Substitutions in a nanobody against an Fe/B12 periplasmic-binding domain-containing protein

The target is an Fe/B12 periplasmic-binding domain-containing protein from Bacillaceae: MWQQLQSLLKRNETASVFIFDRGRRLYVMGYTGLPTSLYHSSGFQPGELVKKIIDAEQGYKEITLDLIPDYAGDRIFLLLPENPLSKLATMELMESPLWHSLPAVKNGHAYLVDAVKWNSSDAFTREKLMGVLPRLLGQSP

The starting binder is this nanobody, numbered sequentially along its chain: QVQLVESGGGLVQPGRSLRLSCAASGYTFKELLMAWYRQAPGKQRELVASITRGGSTYYADSVKGRFTISRDNGKNTVYLQMNSLKPEDTAVYYCNVNLGEYWGQGTQVTVSS

The two are predicted to dock like this:
């Protein structure tokens, strides 16, 4: 599965996962949720700051919007939550100058994904993600 | 599944206009963000313009004032009106839905004397 995807990745490509939750509070995911499927020896790597979250055994960390560039990897997975206030905050981020300044966004390497569907650690969710990743990654020129 | 079909590219002289269209088909969904990206030979792909379902727009500095993005939510179609075209606008233009979730095949725009 990851072996097939490696042709679509550059070596040591980093990814980061962001979610708004509990209203307008922004989180970077660490060792739980979608990252459990993304961070694989043959897959994506955490960036330096995300690695610190993981090494501190944190599932996630709350950050302020201005820190997004520091945590942003080569690829960005932005989770779309169901909570109305958090969903609105997600949409507002996507419209902001900060978001559009990010290299991953400029390069088309930012992905909006459903939090309920994809931000789980279970094997079924991981299998489904592996089925859609080729489409997401392979359609990027 | 979902398919995005771009159209409207071509060869034009500098200063002329083109209108690109992208229709989504195959699947009912609510797209939150539709965008145009472009990629010139030897260069990284770059965001040109985006538009939310509610009509809020973003433009890259290089195209502001010349390009206009619009959408028809009833037809799941996004448009890019490109005016005052310059040789540096030459690229393959790609339609994108929901931050890279779905991409079109691309349509070539060539601006040359």
């Amino acid at each position: 599965m990851w072996q097939q995807l490696q042709s679509l990745l550059k070596r040591n490509e980093t990814a980061s996962v962001f979610i708004f939750d509990r209203g307008r509070r922004l989180y970077v995911m660490g060792y739980t949720g979608l990252p459990t499927s993304l961070y694989h020896s043959s897959g994506f790597q955490p960036g330096e700051l995300v690695k610190k979250i993981i090494d501190a055994e944190q599932g996630y960390k709350e950050i302020t919007l201005d820190l997004i560039p520091d945590y942003a990897g080569d690829r960005i997975f932005l989770l779309l939550p169901e909570n109305p206030l958090s969903k609105l905050a997600t949409m507002e981020l996507m419209e902001s100058p900060l978001w559009h300044s990010l290299p991953a966004v400029k390069n088309g390497h930012a992905y909006l994904v459903d939090a309920v569907k994809w931000n789980s650690s279970d094997a079924f969710t991981r299998e489904k993600l592996m089925g859609v990743l080729p489409r997401l990654l392979g359609q990027s020129p | 599944q979902v398919q995005l079909v771009e159209s409207g590219g071509g060869l034009v002289q500098p200063g002329r206009s083109l209108r690109l269209s992208c229709a989504a088909s195959g699947y009912t969904f609510k797209e939150l963000l539709m965008a145009w990206y472009r990629q010139a030979p030897g260069k990284q792909r770059e965001l040109v313009a985006s538009i939310t379902r509610g009509g809020s727009t973003y433009y890259a500095d290089s195209v502001k004032g010349r390009f206009t993005i619009s959408r028809d939510n009833g037809k799941n179609t996004v448009y890019l009106q490109m005016n005052s075209l310059k040789p540096e606008d030459t690229a393959v233009y790609y339609c994108n839905v929901n931050l890279g979730e779905y991409w079109g095949q691309g349509t070539q725009v060539t601006v040359s004397s």

All structures and outcomes here are computed predictions, untested by experiment.

How would Ser56Gln + Gly100Ala change the binder's engagement with the target? The pair is predicted to weaken it. Originally, Ser56 in the binder's CDR2 loop rests against target Glu95, while Gly100 in CDR3 grazes target Ala110 and Leu136. The mutant cannot be placed reliably, and neither substitution can be blamed alone.

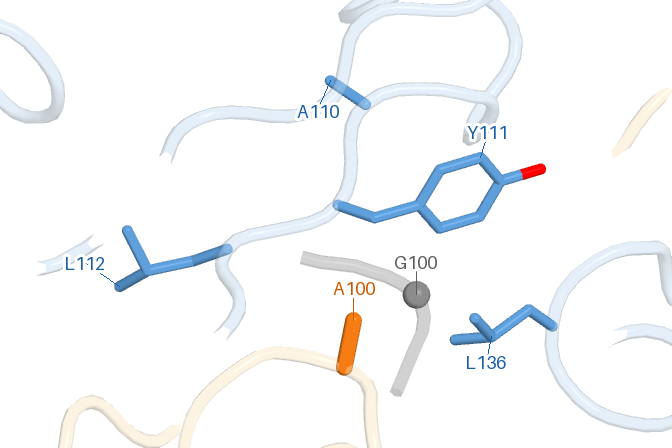
Gly100Ala near target Ala110, Tyr111, Leu112 and Leu136, with the old side chain gray, the new one orange and target residues blue. Dashes in these pictures mark polar contacts in a single prediction; only those that persist from model to model count as bonds in the text.

What does Gly54Asn do to complex formation? It is predicted to leave it essentially unaffected. The CDR2 glycine has no lasting target contact, and asparagine only brushes target Glu95. The starting design remains the current lead.

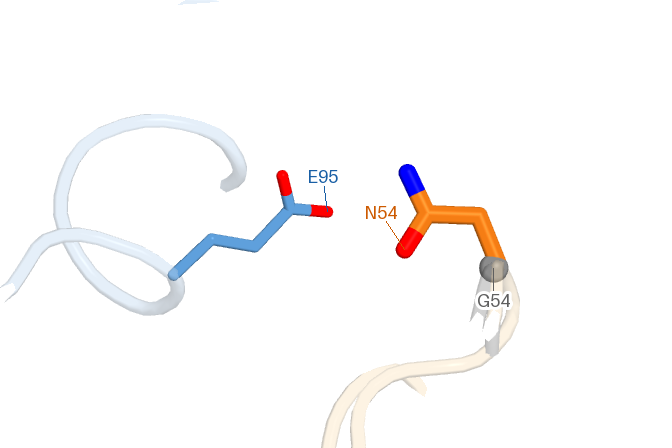
Gly54Asn near target Glu95, with the old binder overlaid on the new pose.

Does Leu32Gly leave binding unchanged? No, predicted binding goes down. Leu32 in CDR1 lies against Met91 on a target helix. Glycine removes that hydrophobic side chain and leaves the binder's placement uncertain, suggesting that the contact helps seat it.

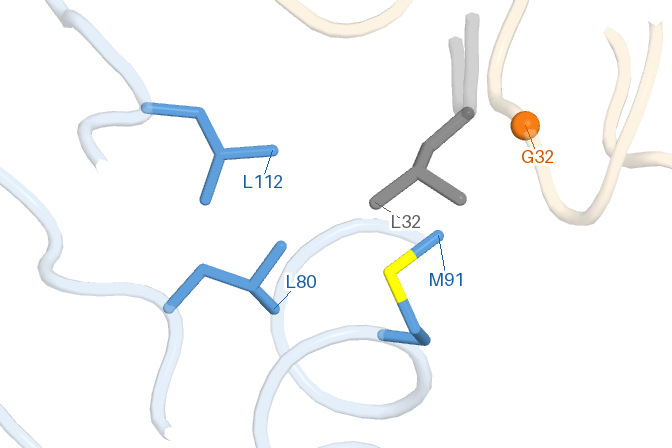
Leu32Gly beside target Leu80, Met91 and Leu112.

How would Leu33Ile + Ser56Arg change engagement? It strengthens modelled engagement, and this mutant becomes the current lead. Neither residue at CDR1 position 33 touches the target steadily here. Arg56 keeps serine's packing against target Glu95 and adds a salt bridge to it. Pairing opposite charges is a plausible cause, although the substitutions are not tested separately.

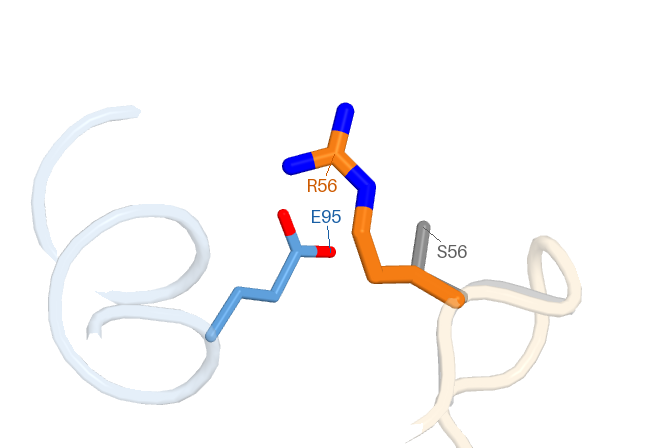
Ser56Arg beside target Glu95.

What does Tyr58Asn do to complex formation? Formation is predicted to be strongly disfavoured. Tyr58 in CDR2 leans on target His100, whereas the mutant finds no dependable binding position. A small amide probably cannot replace the broad packing surface of the ring.

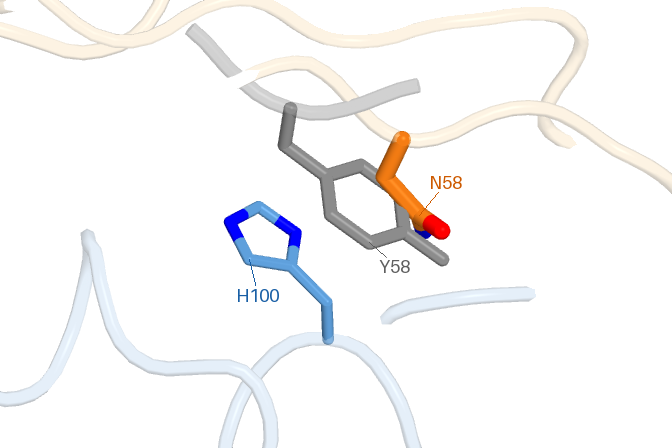
Tyr58Asn beside target His100.

Does Glu101Leu leave binding unchanged? No, predicted binding goes up, and the substitution is kept. This CDR3 position retains its backbone hydrogen bond to target Arg135 and now packs against target Leu136, a nonpolar neighbour that likely suits leucine better than a carboxylate. In the binder's framework, Gln39 gains contact with target Pro141, while Arg45 stops packing against target Ser140.

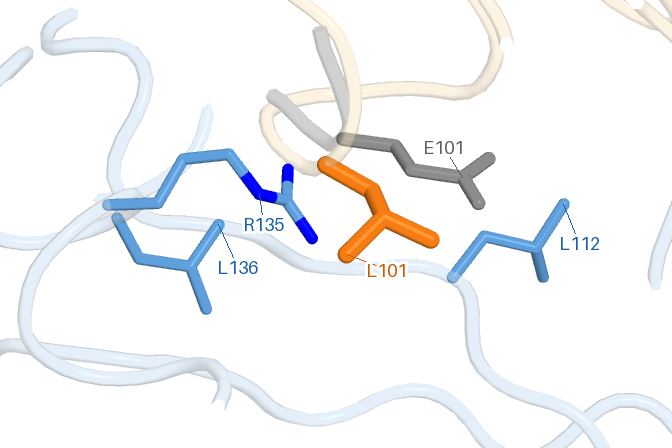
Glu101Leu among target Leu112, Arg135 and Leu136.

How would Gly100Trp change engagement? It is predicted to weaken engagement greatly. In the current lead, Gly100 makes a backbone-to-backbone hydrogen bond with target Ala110. Tryptophan holds no steady contact, and hydrogen bonds from binder Thr52 to target Glu95 and binder Leu101 to target Arg135 also disappear. Its bulk may displace the loop.

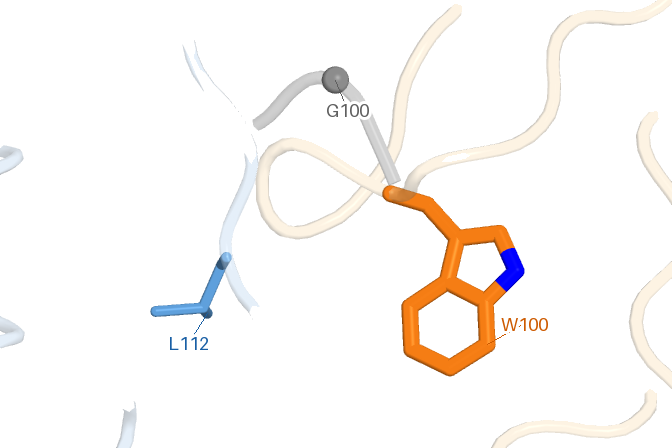
Gly100Trp near target Leu112, with the old binder overlaid on the new pose.

What does Tyr58Thr + Gly100Asn do to complex formation? Formation is predicted to be strongly disfavoured. Thr58 still meets target His100, and Asn100 hydrogen-bonds to the target backbone at Gly108 and Ala110 while packing against target Gly108 and Tyr111. However, binder Leu32 loses target Met91, and binder Leu101 loses its bond to target Arg135. New local contacts can come with losses elsewhere, and either substitution could be responsible.

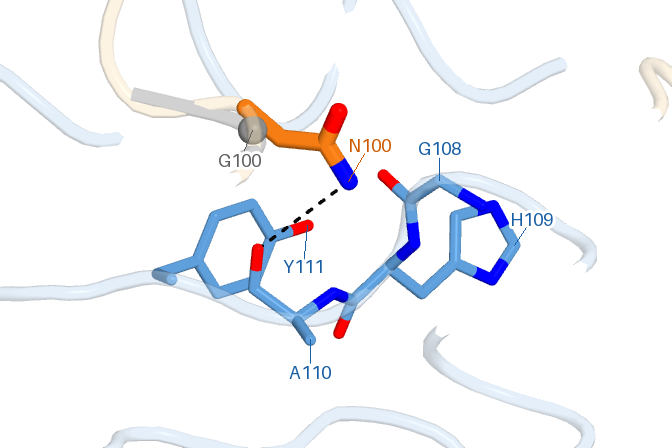
Gly100Asn beside target Gly108, His109, Ala110 and Tyr111.

Does Gly100Ser + Leu101Gln leave binding unchanged? No, computed binding goes down. Ser100 loses glycine's bond to target Ala110. Gln101 still touches target Leu136 but lacks the backbone bond to target Arg135. Both the missing bonds and a polar amide against a nonpolar surface may contribute.

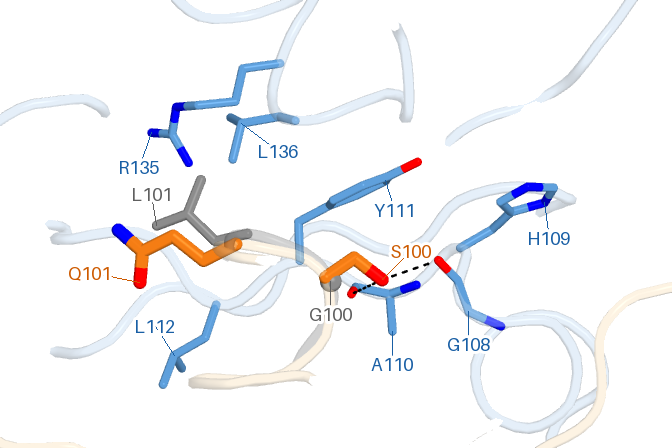
Gly100Ser + Leu101Gln near target Ala110, Tyr111, Arg135 and Leu136.

How would Leu32Thr + Leu101Tyr change engagement? It weakens predicted engagement. Tyr101 keeps the backbone bond to target Arg135 and spreads over target Val113, Arg135 and Leu136, but the shorter Thr32 scarcely reaches target Met91. The CDR1 loss may outweigh the wider contact, or tyrosine may itself fit poorly.

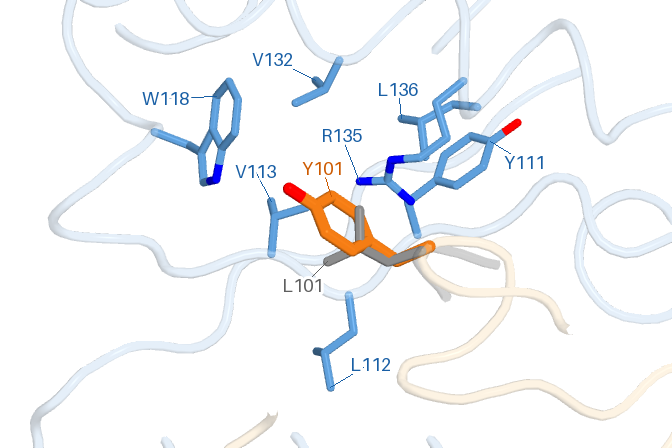
Leu101Tyr among target residues including Val113, Arg135 and Leu136.

What does Asn98Trp do to complex formation? Formation is predicted to be heavily disfavoured. Asn98 in CDR3 sits against target Leu112. Tryptophan, though larger, only skims it, and binder Thr52 loses its hydrogen bond to target Glu95. The ring probably lacks room to settle.

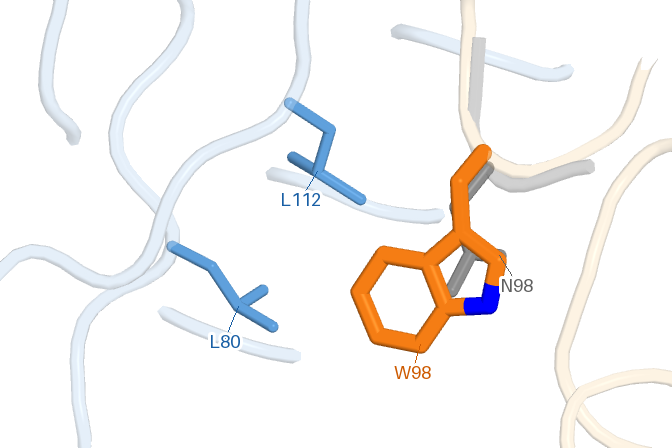
Asn98Trp near target Leu80 and Leu112.

Does Ile33Phe + Leu101Phe leave binding unchanged? No, predicted binding falls. In the current lead, Ile33 packs against target Met94, whereas Phe33 only grazes target Met94 and His100. Phe101 reaches a hydrophobic target patch of Phe77, Tyr111, Val113, Val132 and Leu136, but gives up the backbone bond to target Arg135. Either ring could account for the decline.

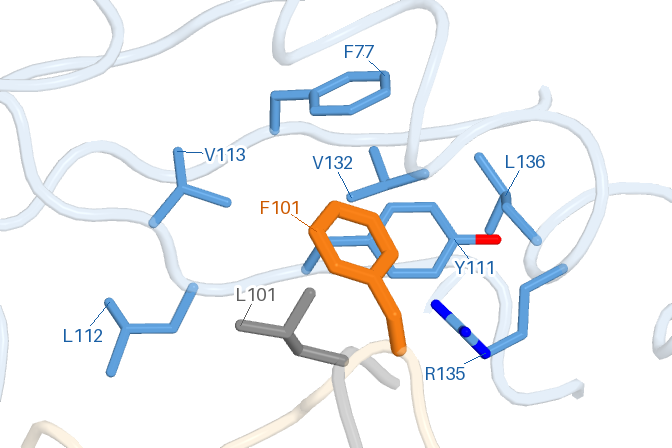
Leu101Phe among target residues including Phe77, Tyr111, Val113, Val132 and Leu136.

How would Thr52Ala change engagement? It is predicted to strengthen engagement, and it joins the current lead. In CDR2, alanine keeps threonine's packing against target Glu95 without the hydrogen bond, and binder Leu101 loses its bond to target Arg135. These contacts do not explain the gain.

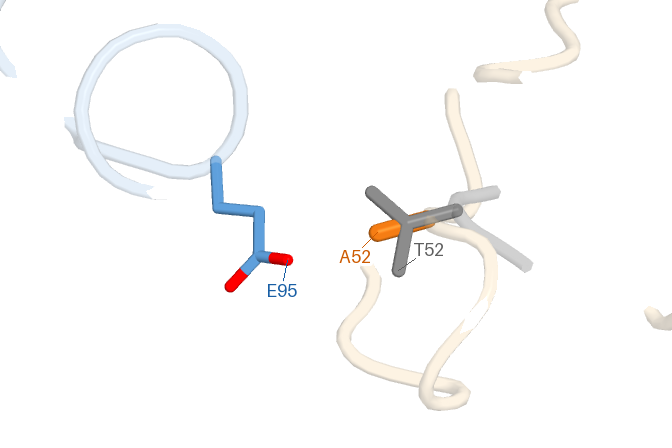
Thr52Ala beside target Glu95.

What does Gly100Thr do to complex formation? It is predicted to make little difference and is not kept. In this lead, Gly100 merely brushes target Tyr111, as does threonine, while binder Leu101 gains contact with target Val132. With no bond to target Ala110 left to lose, a modest side chain may be tolerable.

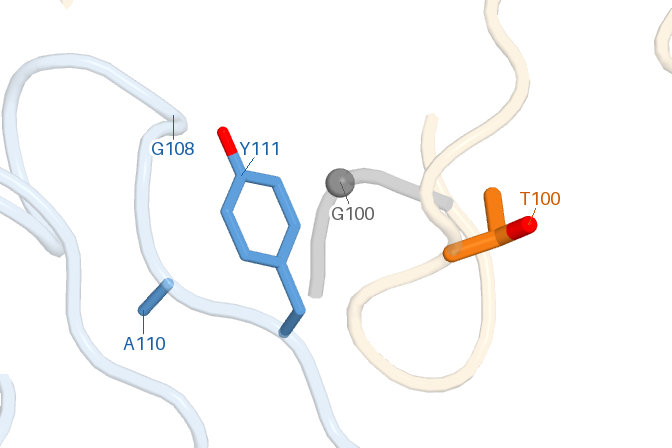
Gly100Thr near target Gly108, Ala110 and Tyr111.

Does Met34Ala + Gly54Asn leave binding unchanged? No, predicted binding drops sharply. Neither position contacts the target steadily before or after, yet the interface shifts. Binder Ile33 gains target Met91 and Glu95, and binder Arg53 gains target Met91. Meanwhile, binder Arg56 stops packing against target Glu95, and binder Leu99 loses target Met94 and Trp99. The effect appears indirect.

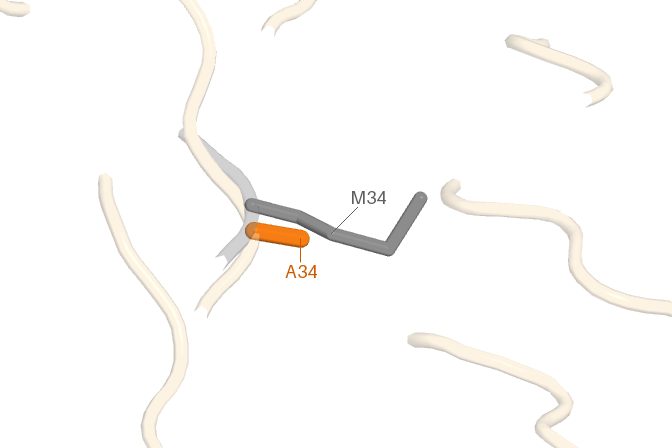
Met34Ala, with no target residue close enough to draw.

How would Lys30Asp + Gly54Asn change engagement? Modelled engagement stays about the same, so the current lead stands. Neither original residue has a steady contact. Asp30 in CDR1 now just reaches target Lys87, Asn54 hydrogen-bonds to target Glu95, and binder Arg45 engages target Asn107, Gly108 and Pro141. Binder Arg56 loses its packing against target Glu95, perhaps offsetting these gains.

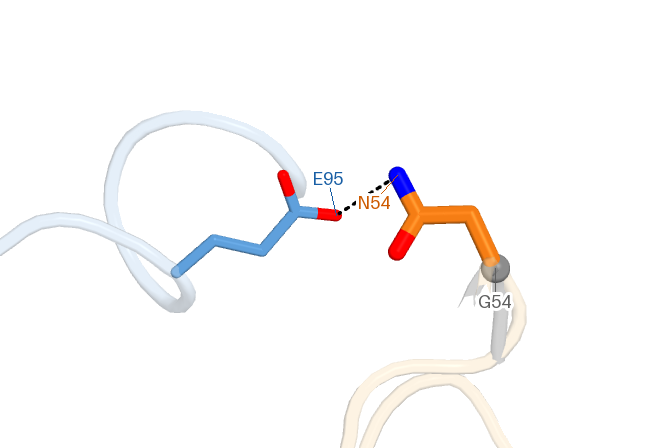
Gly54Asn beside target Glu95.

What does Met34Ala alone do to complex formation? Formation is predicted to be strongly disfavoured. Neither side chain at this CDR1 position holds a target contact, and a new contact between binder Arg45 and target Gln139 does not explain the loss. This methionine usually points into a nanobody's core, so shortening it may unsettle the loops. It could also account for the decline with Met34Ala + Gly54Asn.

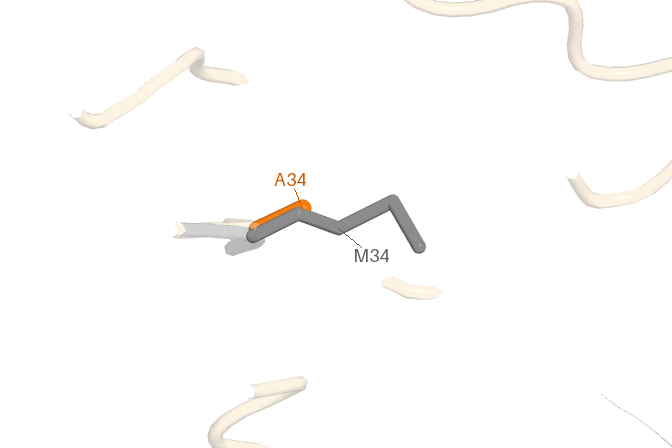
Met34Ala alone, with no target residue near enough to show.

The best design carries Leu33Ile + Thr52Ala + Ser56Arg + Glu101Leu and is predicted to bind far better than the start, with a confidently modelled interface: QVQLVESGGGLVQPGRSLRLSCAASGYTFKELIMAWYRQAPGKQRELVASIARGGRTYYADSVKGRFTISRDNGKNTVYLQMNSLKPEDTAVYYCNVNLGLYWGQGTQVTVSS

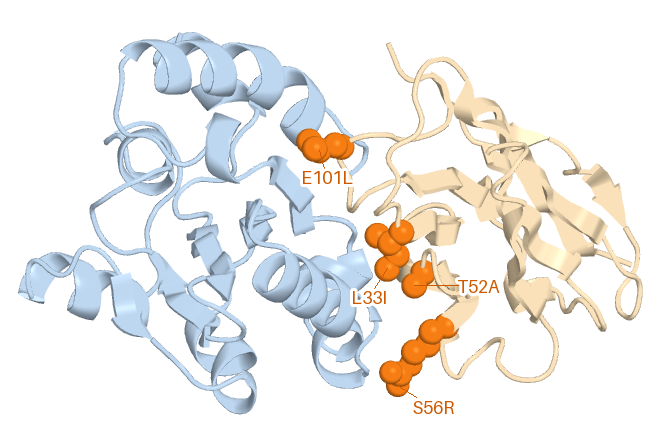
The final complex, with the target pale blue, the binder pale orange and side chains that differ from the start as orange spheres.

Along the target's helical surface, the predictions favour a binder with leucine at 32 near target Met91 and tyrosine at 58 against target His100. Beside target Glu95 they favour a small alanine at 52 and a positive arginine at 56, the latter tested only together with isoleucine at 33. In CDR3, they favour compact Asn98 against target Leu112 and aliphatic Leu101 against target Leu136.

The modelled interface also rests on binder residues never varied. Leu99 packs among target Met94, Trp99, Tyr111 and Leu112, while framework Tyr37 and Leu47 hydrogen-bond to the target backbone at Val105 and Lys106. The predictions favour keeping binder Met34 and a small residue at 100, and avoiding tryptophan at 98 or 100 and shorter side chains at 32 or 58. Extra contacts alone do not ensure better predicted binding.